# Substitutions in a minibinder against a RelE/ParE family toxin

The target was a RelE/ParE family toxin from a type II toxin-antitoxin system of Brevundimonas.

Target sequence: MILRLSEQAQRDVNAQIDWLAEHSPRSAEEALEEIFRVFDLLEELPYLGIITERGWREKGVDFGRDGYVVCYVVRASDILVVRFFHARQDRS

Starting binder sequence: MTPEEKMKAANFMFMRNFGSHALAQEGRSSDKIANRVAELLEGQANEKGEIEVAKTLKKAKKYAKMLLAQQ

Predicted structure:
């Protein structure tokens, strides 16, 4: 199934990667590798993420101490990533 | 900045991440080439600003290899 990122999810990822790059360009690349690996996994297994009370699915990205969360919905013919959070980030 | 200009800026910044990742897979790092890959990826977002990940990454790898060969 095709996976797409919304504009907001793009901004969310930009923020996390830019923060990492300021500390370590190598860490930023390692995070991108794990993020793209999770995107590939979701394309193969769209329902792998846990449905939440917010109405989207969540799949964790294992990276660093806390990791990240991919927030997505499964549409009729694709997957849309709607948000991307650091795992300890307020998800209001 | 208009909403359209903000969307294009966010898309461009995200496209740099594809470029940087593609270069890293070649064992390389270059802000100049990552920016150029992002420019070549212009127009990958649809009307809602959504980006198809797998297709865009495939193009980014192609462009990164091409630009590295021109050095």
């Amino acid at each position: 199934m095709i996976l797409r990122l919304s504009e907001q999810a793009q901004r969310d990822v930009n923020a996390q990667i830019d923060w990492l790059a300021e500390h370590s360009p190598r860490s930023a690349e390692e995070a991108l590798e794990e993020i793209f690996r999770v995107f590939d996994l979701l394309e193969e297994l769209p329902y792998l993420g846990i449905i939440t009370e917010r109405g989207w699915r969540e799949k964790g990205v294992d990276f660093g101490r806390d990791g990240y969360v991919v927030c997505y919905v499964v549409r009729a013919s694709d997957i849309l990533v709607v948000r991307f959070f650091h795992a300890r980030q307020d998800r209001s | 900045m208009t909403p359209e200009e903000k969307m294009k800026a966010a898309n461009f910044m995200f496209m740099r991440n594809f470029g940087s990742h593609a270069l890293a897979q070649e064992g390389r790092s270059s802000d100049k080439i990552a920016n150029r890959v992002a420019e070549l990826l212009e127009g990958q977002a649809n009307e809602k600003g959504e980006i198809e990940v797998a297709k865009t990454l495939k193009k980014a790898k192609k462009y990164a290899k091409m630009l590295l060969a021109q050095q």

All structures and effects on binding described here were predicted by computer, and none was measured.

Trial 1. Changing binder Lys6 to Ile and Asn17 to Gly, both in the first helix, was predicted to diminish binding greatly relative to the starting design. Lys6 had only grazed the target, whereas Asn17 had hydrogen-bonded to target Asn14 and rested against target Leu32. Neither replacement kept a steady contact. The binder also shifted, gaining contacts through Phe14 and Phe18 but losing those of Met7 and Ala10. Glycine lacks a side chain and tends to loosen helices, which made it the likelier cause, although neither substitution was tested alone.

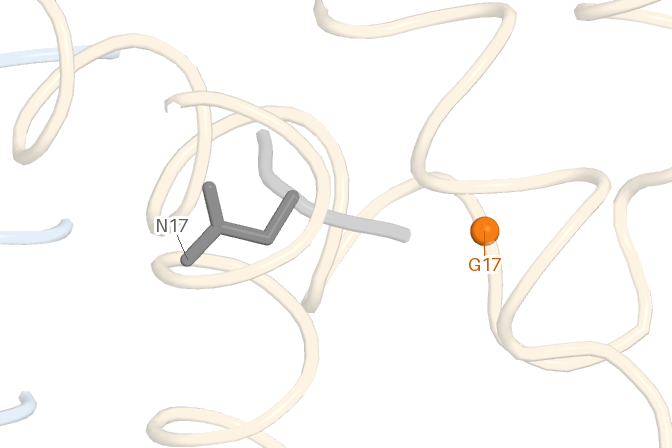
Binder Asn17 to Gly, with the old binder laid onto the new pose, the old side chain gray and the new residue orange; target residues, blue in other close-ups, are too distant to be drawn. These views use one predicted model apiece and draw its polar contacts as dashes; the description keeps to bonds found in a majority of the models.

Trial 2. Binder Lys6 to Arg together with Glu50 to Lys was predicted to diminish binding sharply. In the starting design, still the current lead, Glu50 sat on the binder's strand, lay against target Arg4 and Leu80, and formed a salt bridge with target Arg75. The variant could not be placed reliably on the target. A positive charge between two arginines plausibly mattered more than the mild change at peripheral position 6.

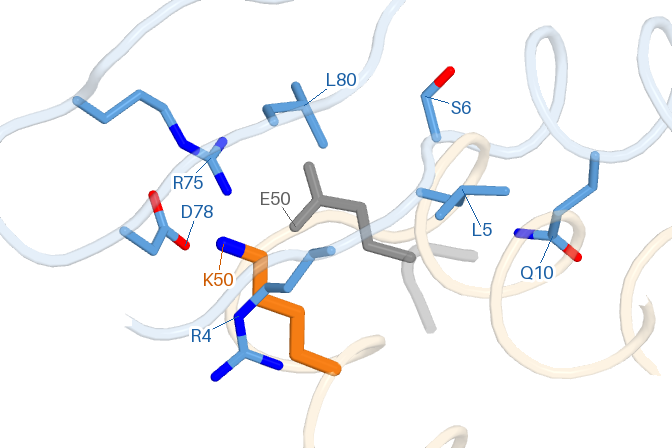
Binder Glu50 to Lys, laid onto the earlier pose, near target Arg4, Arg75 and Leu80.

Trial 3. The substitution of binder Asn17 to Tyr left predicted binding about the same. The ring lay against target Val13, Asn14, Ile17 and Leu32, and the residue hydrogen-bonded to the backbone of target Asn14. Meanwhile, binder Phe14 lost its backbone hydrogen bond to that asparagine, and binder Ala24 lost contact with target Glu29. These losses may have offset the broader packing, and the tyrosine was not kept.

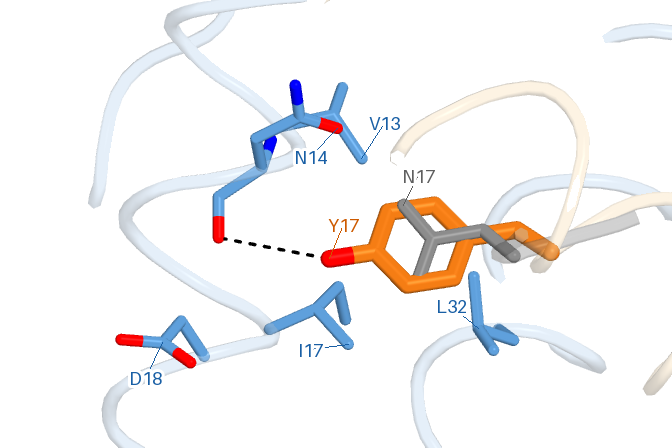
Binder Asn17 to Tyr, with target Val13, Asn14, Ile17, Asp18 and Leu32.

Trial 4. Predicted binding was greatly diminished when binder Phe14 to Gln was combined with Glu50 to Asp. Phe14 had reached from the first helix to target Leu5, Gln10, Val13 and Asn14, and no dependable arrangement emerged for the variant. Glutamine would offer that patch much less nonpolar surface, while aspartate would keep the negative charge but shorten its reach toward target Arg75. Either change could have been responsible.

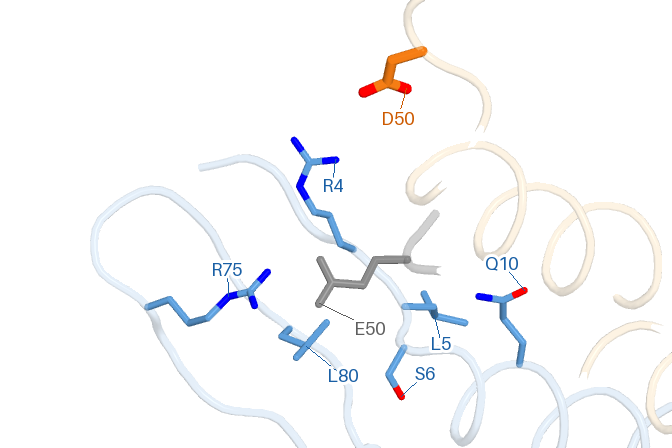
Binder Glu50 to Asp, superimposed on the earlier pose, with target Arg4, Arg75 and Leu80.

Trial 5. On its own, binder Ile51 to Asn was predicted to diminish binding severely. Ile51 had paired its backbone with that of target Leu5, joining strand to strand, and had also touched target Gln10. The variant's position on the target was uncertain. Asparagine has the same backbone groups but favors an extended strand less than isoleucine does, so it may have weakened the pairing as well as the packing.

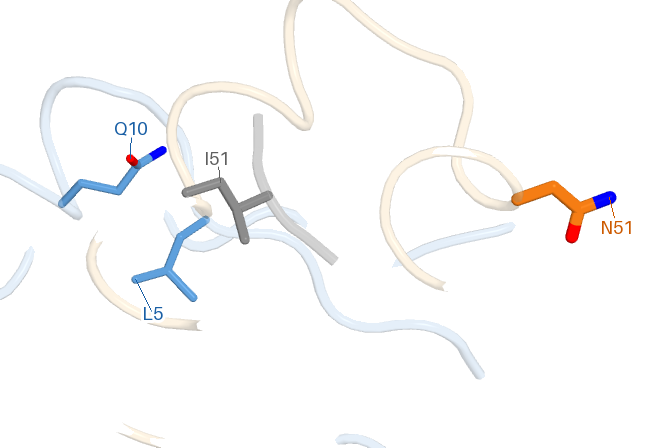
Binder Ile51 to Asn, laid onto the earlier pose, beside target Leu5 and Gln10.

Trial 6. Binder Gly49 to Tyr and Val53 to Ile were together predicted to diminish binding by a wide margin. Gly49, in the loop before the strand, had made a backbone hydrogen bond to target Gln10. Val53, at the start of the third helix, had paired with the backbone of target Leu3 and nestled among target Leu3, Leu5, Phe36 and Phe39. Crowding at either site was conceivable, but the modelled complex was too uncertain to show it.

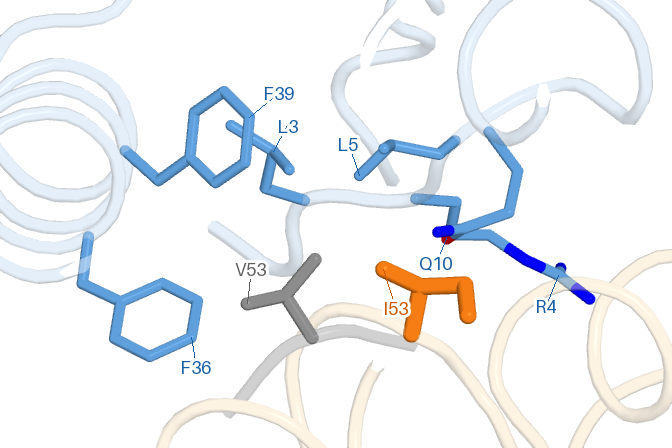
Binder Val53 to Ile, among target Leu3, Leu5, Phe36 and Phe39.

Trial 7. The single substitution of binder Glu50 to Leu was predicted to diminish binding greatly, and it left no trustworthy placement. Leucine could in principle pack against target Leu80, but it could not replace the salt bridge to target Arg75. The result suggested that nonpolar bulk was insufficient at this position.

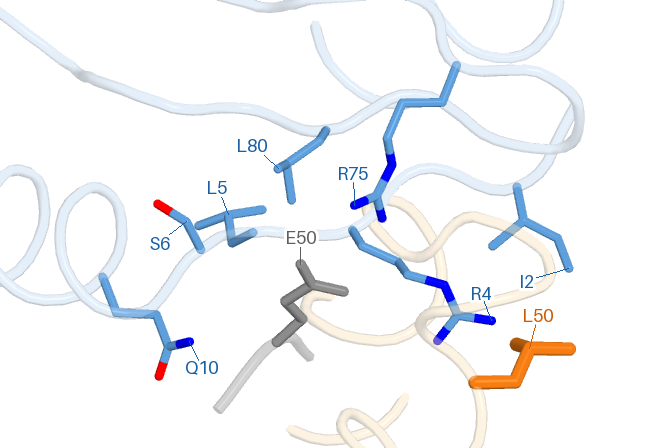
Binder Glu50 to Leu, overlaid on the earlier pose, near target Arg4, Arg75 and Leu80.

Trial 8. Changing binder Met13 to Leu made little difference to predicted binding. This first-helix methionine had merely brushed target Asn14 and Asp18, and leucine brushed only the former. Exchanging two helix-friendly nonpolar residues at the rim apparently disturbed little, and the starting design remained the current lead.

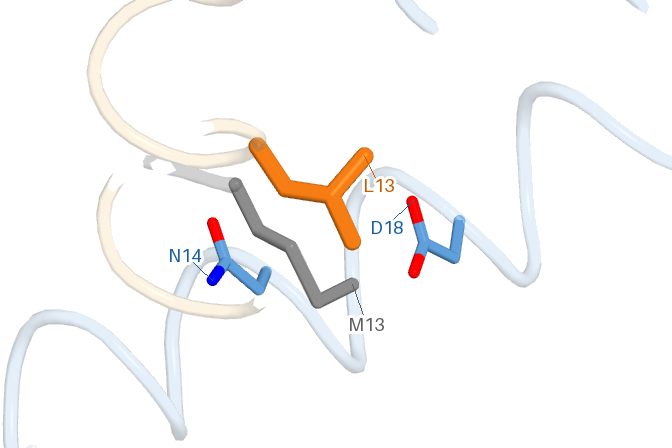
Binder Met13 to Leu, beside target Asn14 and Asp18.

Trial 9. With binder Asn17 to Ser and Ala54 to Tyr, binding was predicted to diminish steeply. Serine still touched target Leu32 but lacked the hydrogen bond to target Asn14. Tyrosine, in the third helix, scarcely met target Glu43, much like the alanine before it. Elsewhere, binder Asn11 lost its hydrogen bond to target Gln10, binder Ala24 parted from target Glu29, and binder Met7 replaced Ala10 against target Arg11. The shorter serine may have unsettled the first helix, but an effect of the bulky tyrosine could not be excluded.

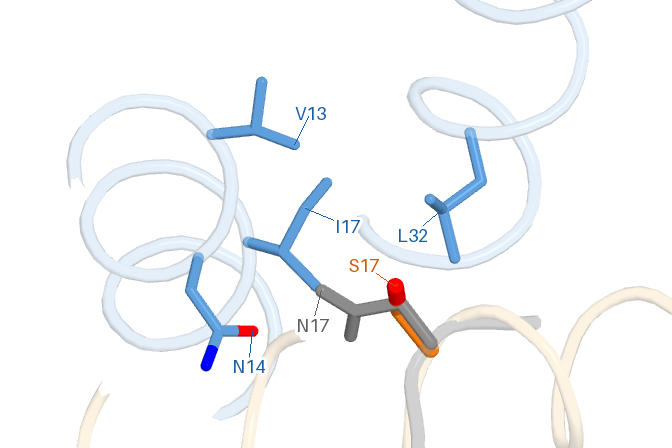
Binder Asn17 to Ser, with target Val13, Asn14, Ile17 and Leu32.

Trial 10. Binder Glu50 to Arg was predicted to diminish binding drastically. The variant had no well-defined position on the target. An arginine here would remove the salt bridge and bring a like charge toward target Arg4 and Arg75. Because neutral leucine had also fared badly, loss of the glutamate seemed explanation enough, with repulsion a possible added cost.

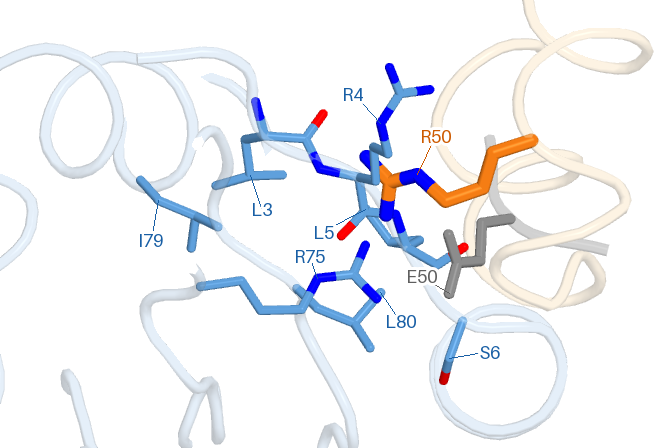
Binder Glu50 to Arg, laid onto the earlier pose, near target Arg4, Arg75 and Leu80.

Trial 11. Predicted binding was essentially unchanged by binder Ala54 to Ser. The new hydroxyl turned a glancing contact with target Glu43 into a hydrogen bond. Such a bond replaces bonds that both groups could make to water, which may explain why it brought no clear gain. The serine was not carried forward.

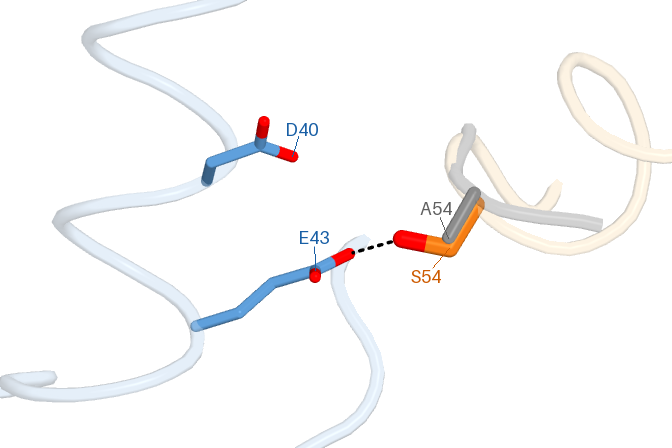
Binder Ala54 to Ser, beside target Asp40 and Glu43.

Trial 12. Binder Gln25 to Lys was predicted to boost binding. The glutamine, late in the first helix, had made no lasting contact, whereas lysine formed a salt bridge with target Glu33. Its long, positively charged side chain apparently added an attraction at a position that had no contact to give up. This variant became the current lead.

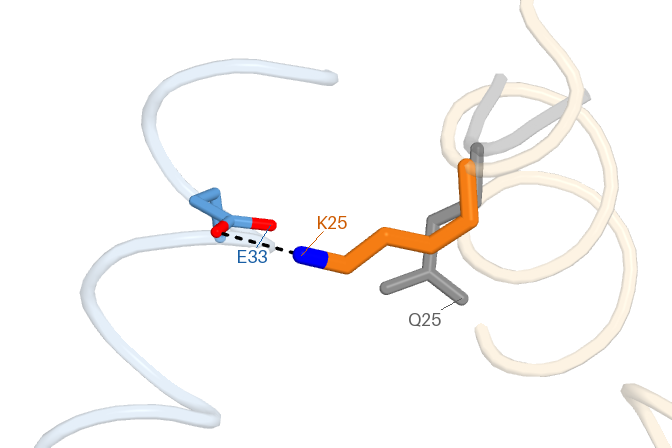
Binder Gln25 to Lys, with target Glu33.

Trial 13. Adding binder Ala10 to Thr and Ser20 to Ile, both in the first helix, was predicted to boost binding over the current lead. Threonine kept alanine's contact with target Arg11 and its backbone hydrogen bond to target Asn14, while also reaching target Glu7 and Gln10. Ser20 had only skimmed target Glu29, but isoleucine settled against target Leu32, and binder Asn17 gained a contact with target Ile17. Both larger side chains seemed to improve the fit against the target's helices, so neither could take sole credit. Both joined Lys25 in the current lead.

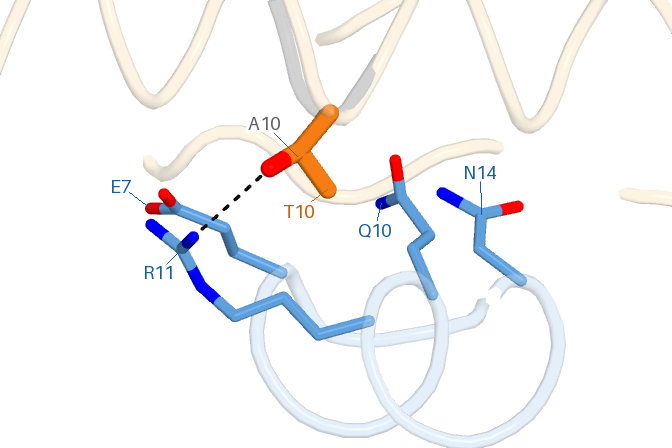
Binder Ala10 to Thr, among target Glu7, Gln10, Arg11 and Asn14.

Trial 14. The pairing of binder Asn17 to Phe with Ile51 to Tyr was predicted to diminish binding greatly. Phenylalanine stayed against target Ile17 and Leu32 but made no hydrogen bond to target Asn14. Tyrosine still touched target Gln10, yet the backbone pairing with target Leu5 was gone. Binder Asn11 and Ala24 also lost their contacts. Since tyrosine had been tolerated at position 17, ring size there was a less likely explanation than the missing hydrogen bond or the disrupted strand.

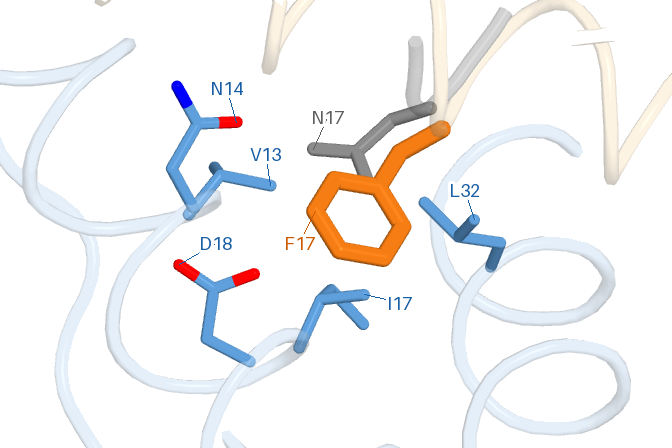
Binder Asn17 to Phe, with target Val13, Asn14, Ile17, Asp18 and Leu32.

Trial 15. By itself, binder Gly49 to Asn was predicted to diminish binding severely, leaving the variant without a reliable placement. Glycine can adopt backbone angles and fit spaces that other residues cannot. The loop may have needed that freedom to present its backbone to target Gln10, an inference also consistent with the earlier variant carrying tyrosine here.

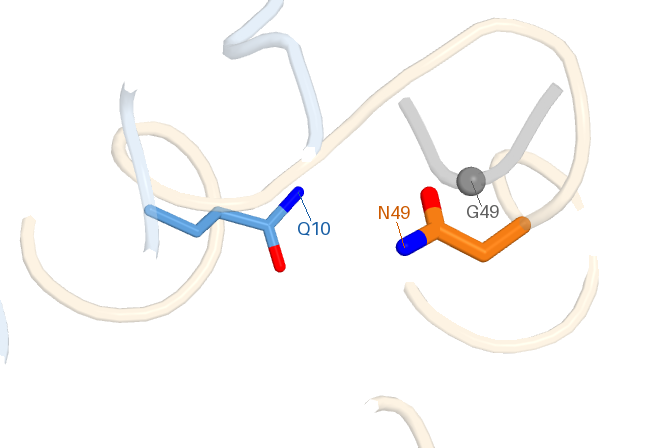
Binder Gly49 to Asn, superimposed on the earlier pose, beside target Gln10.

Trial 16. Binding was predicted to diminish sharply with binder Asn46 to Ile and Glu52 to Arg. In the loop, isoleucine gave up only a faint contact with target Arg4. On the strand, arginine kept the packing against target Ile2 but lost the salt bridge that Glu52 had made with target Arg4. A hydrogen bond from binder Ser29 to target Glu29 also disappeared. The charge reversal was the more plausible cause, though it was not isolated.

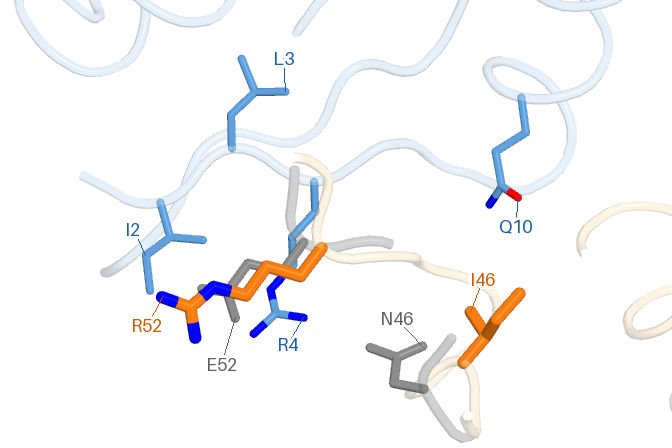
Binder Glu52 to Arg and Asn46 to Ile, with target Ile2, Leu3, Arg4 and Gln10.

Trial 17. Binder Asn11 to Asp combined with Glu52 to Trp was predicted to diminish binding greatly. Asn11 had hydrogen-bonded from the first helix to target Gln10, and aspartate, unlike asparagine, normally cannot donate a side-chain hydrogen bond. Tryptophan would replace the charged partner of target Arg4 with a large neutral ring. With no credible model of the complex, the contacts could not distinguish these explanations.

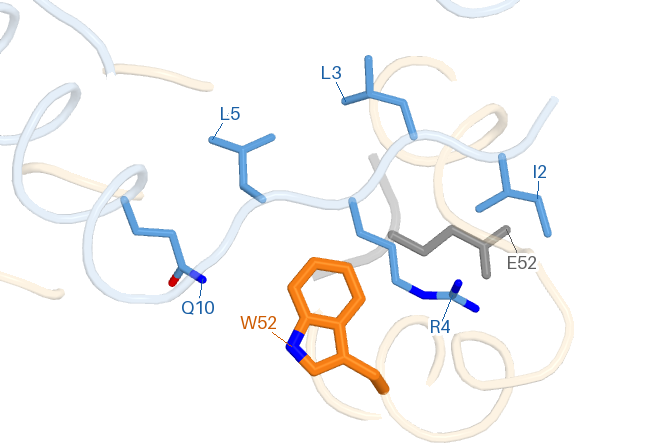
Binder Glu52 to Trp, laid onto the earlier pose, near target Ile2, Leu3, Arg4, Leu5 and Gln10.

The best design overall came from trial 13 and carried Ala10 to Thr, Ser20 to Ile and Gln25 to Lys. Together, these substitutions were predicted to boost binding greatly over the start, and the interface was modelled with confidence.

Final binder sequence: MTPEEKMKATNFMFMRNFGIHALAKEGRSSDKIANRVAELLEGQANEKGEIEVAKTLKKAKKYAKMLLAQQ

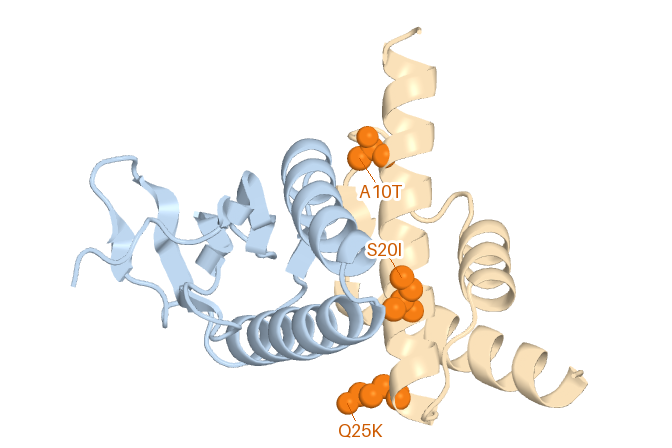
The final complex, with the target pale blue, the binder pale orange and the side chains that differ from the start shown as orange spheres.

The predictions favored a binder that engaged this target with both a strand and a helix. In and beside the strand, binder Ile51 and Val53 paired with the backbones of target Leu5 and Leu3, with the valine occupying a nonpolar patch. Binder Glu50 and Glu52 met the positive charges of target Arg75 and Arg4. Single substitutions gave the firmest support for keeping glycine at 49, glutamate at 50 and a strand-favoring nonpolar residue such as isoleucine at 51. The evidence for positions 52 and 53 came only from paired changes.

Along the binder's first helix, the favored design placed aromatic Phe14 against target Leu5 and Val13, and Phe18 and His21 against target Phe36. Binder Asn11 hydrogen-bonded to target Gln10, while position 17 accepted asparagine or tyrosine, each able both to pack and to hydrogen-bond to target Asn14. The predicted gains came from a lysine at 25 facing target Glu33 and from the fuller packing of threonine at 10 and isoleucine at 20 taken together. Modest changes at binder positions 13 and 54 offered little. The predictions argued against neutral or positive replacements for the strand's glutamates, a side chain at position 49, and changes that sacrificed the strand pairing or the helix's central contacts.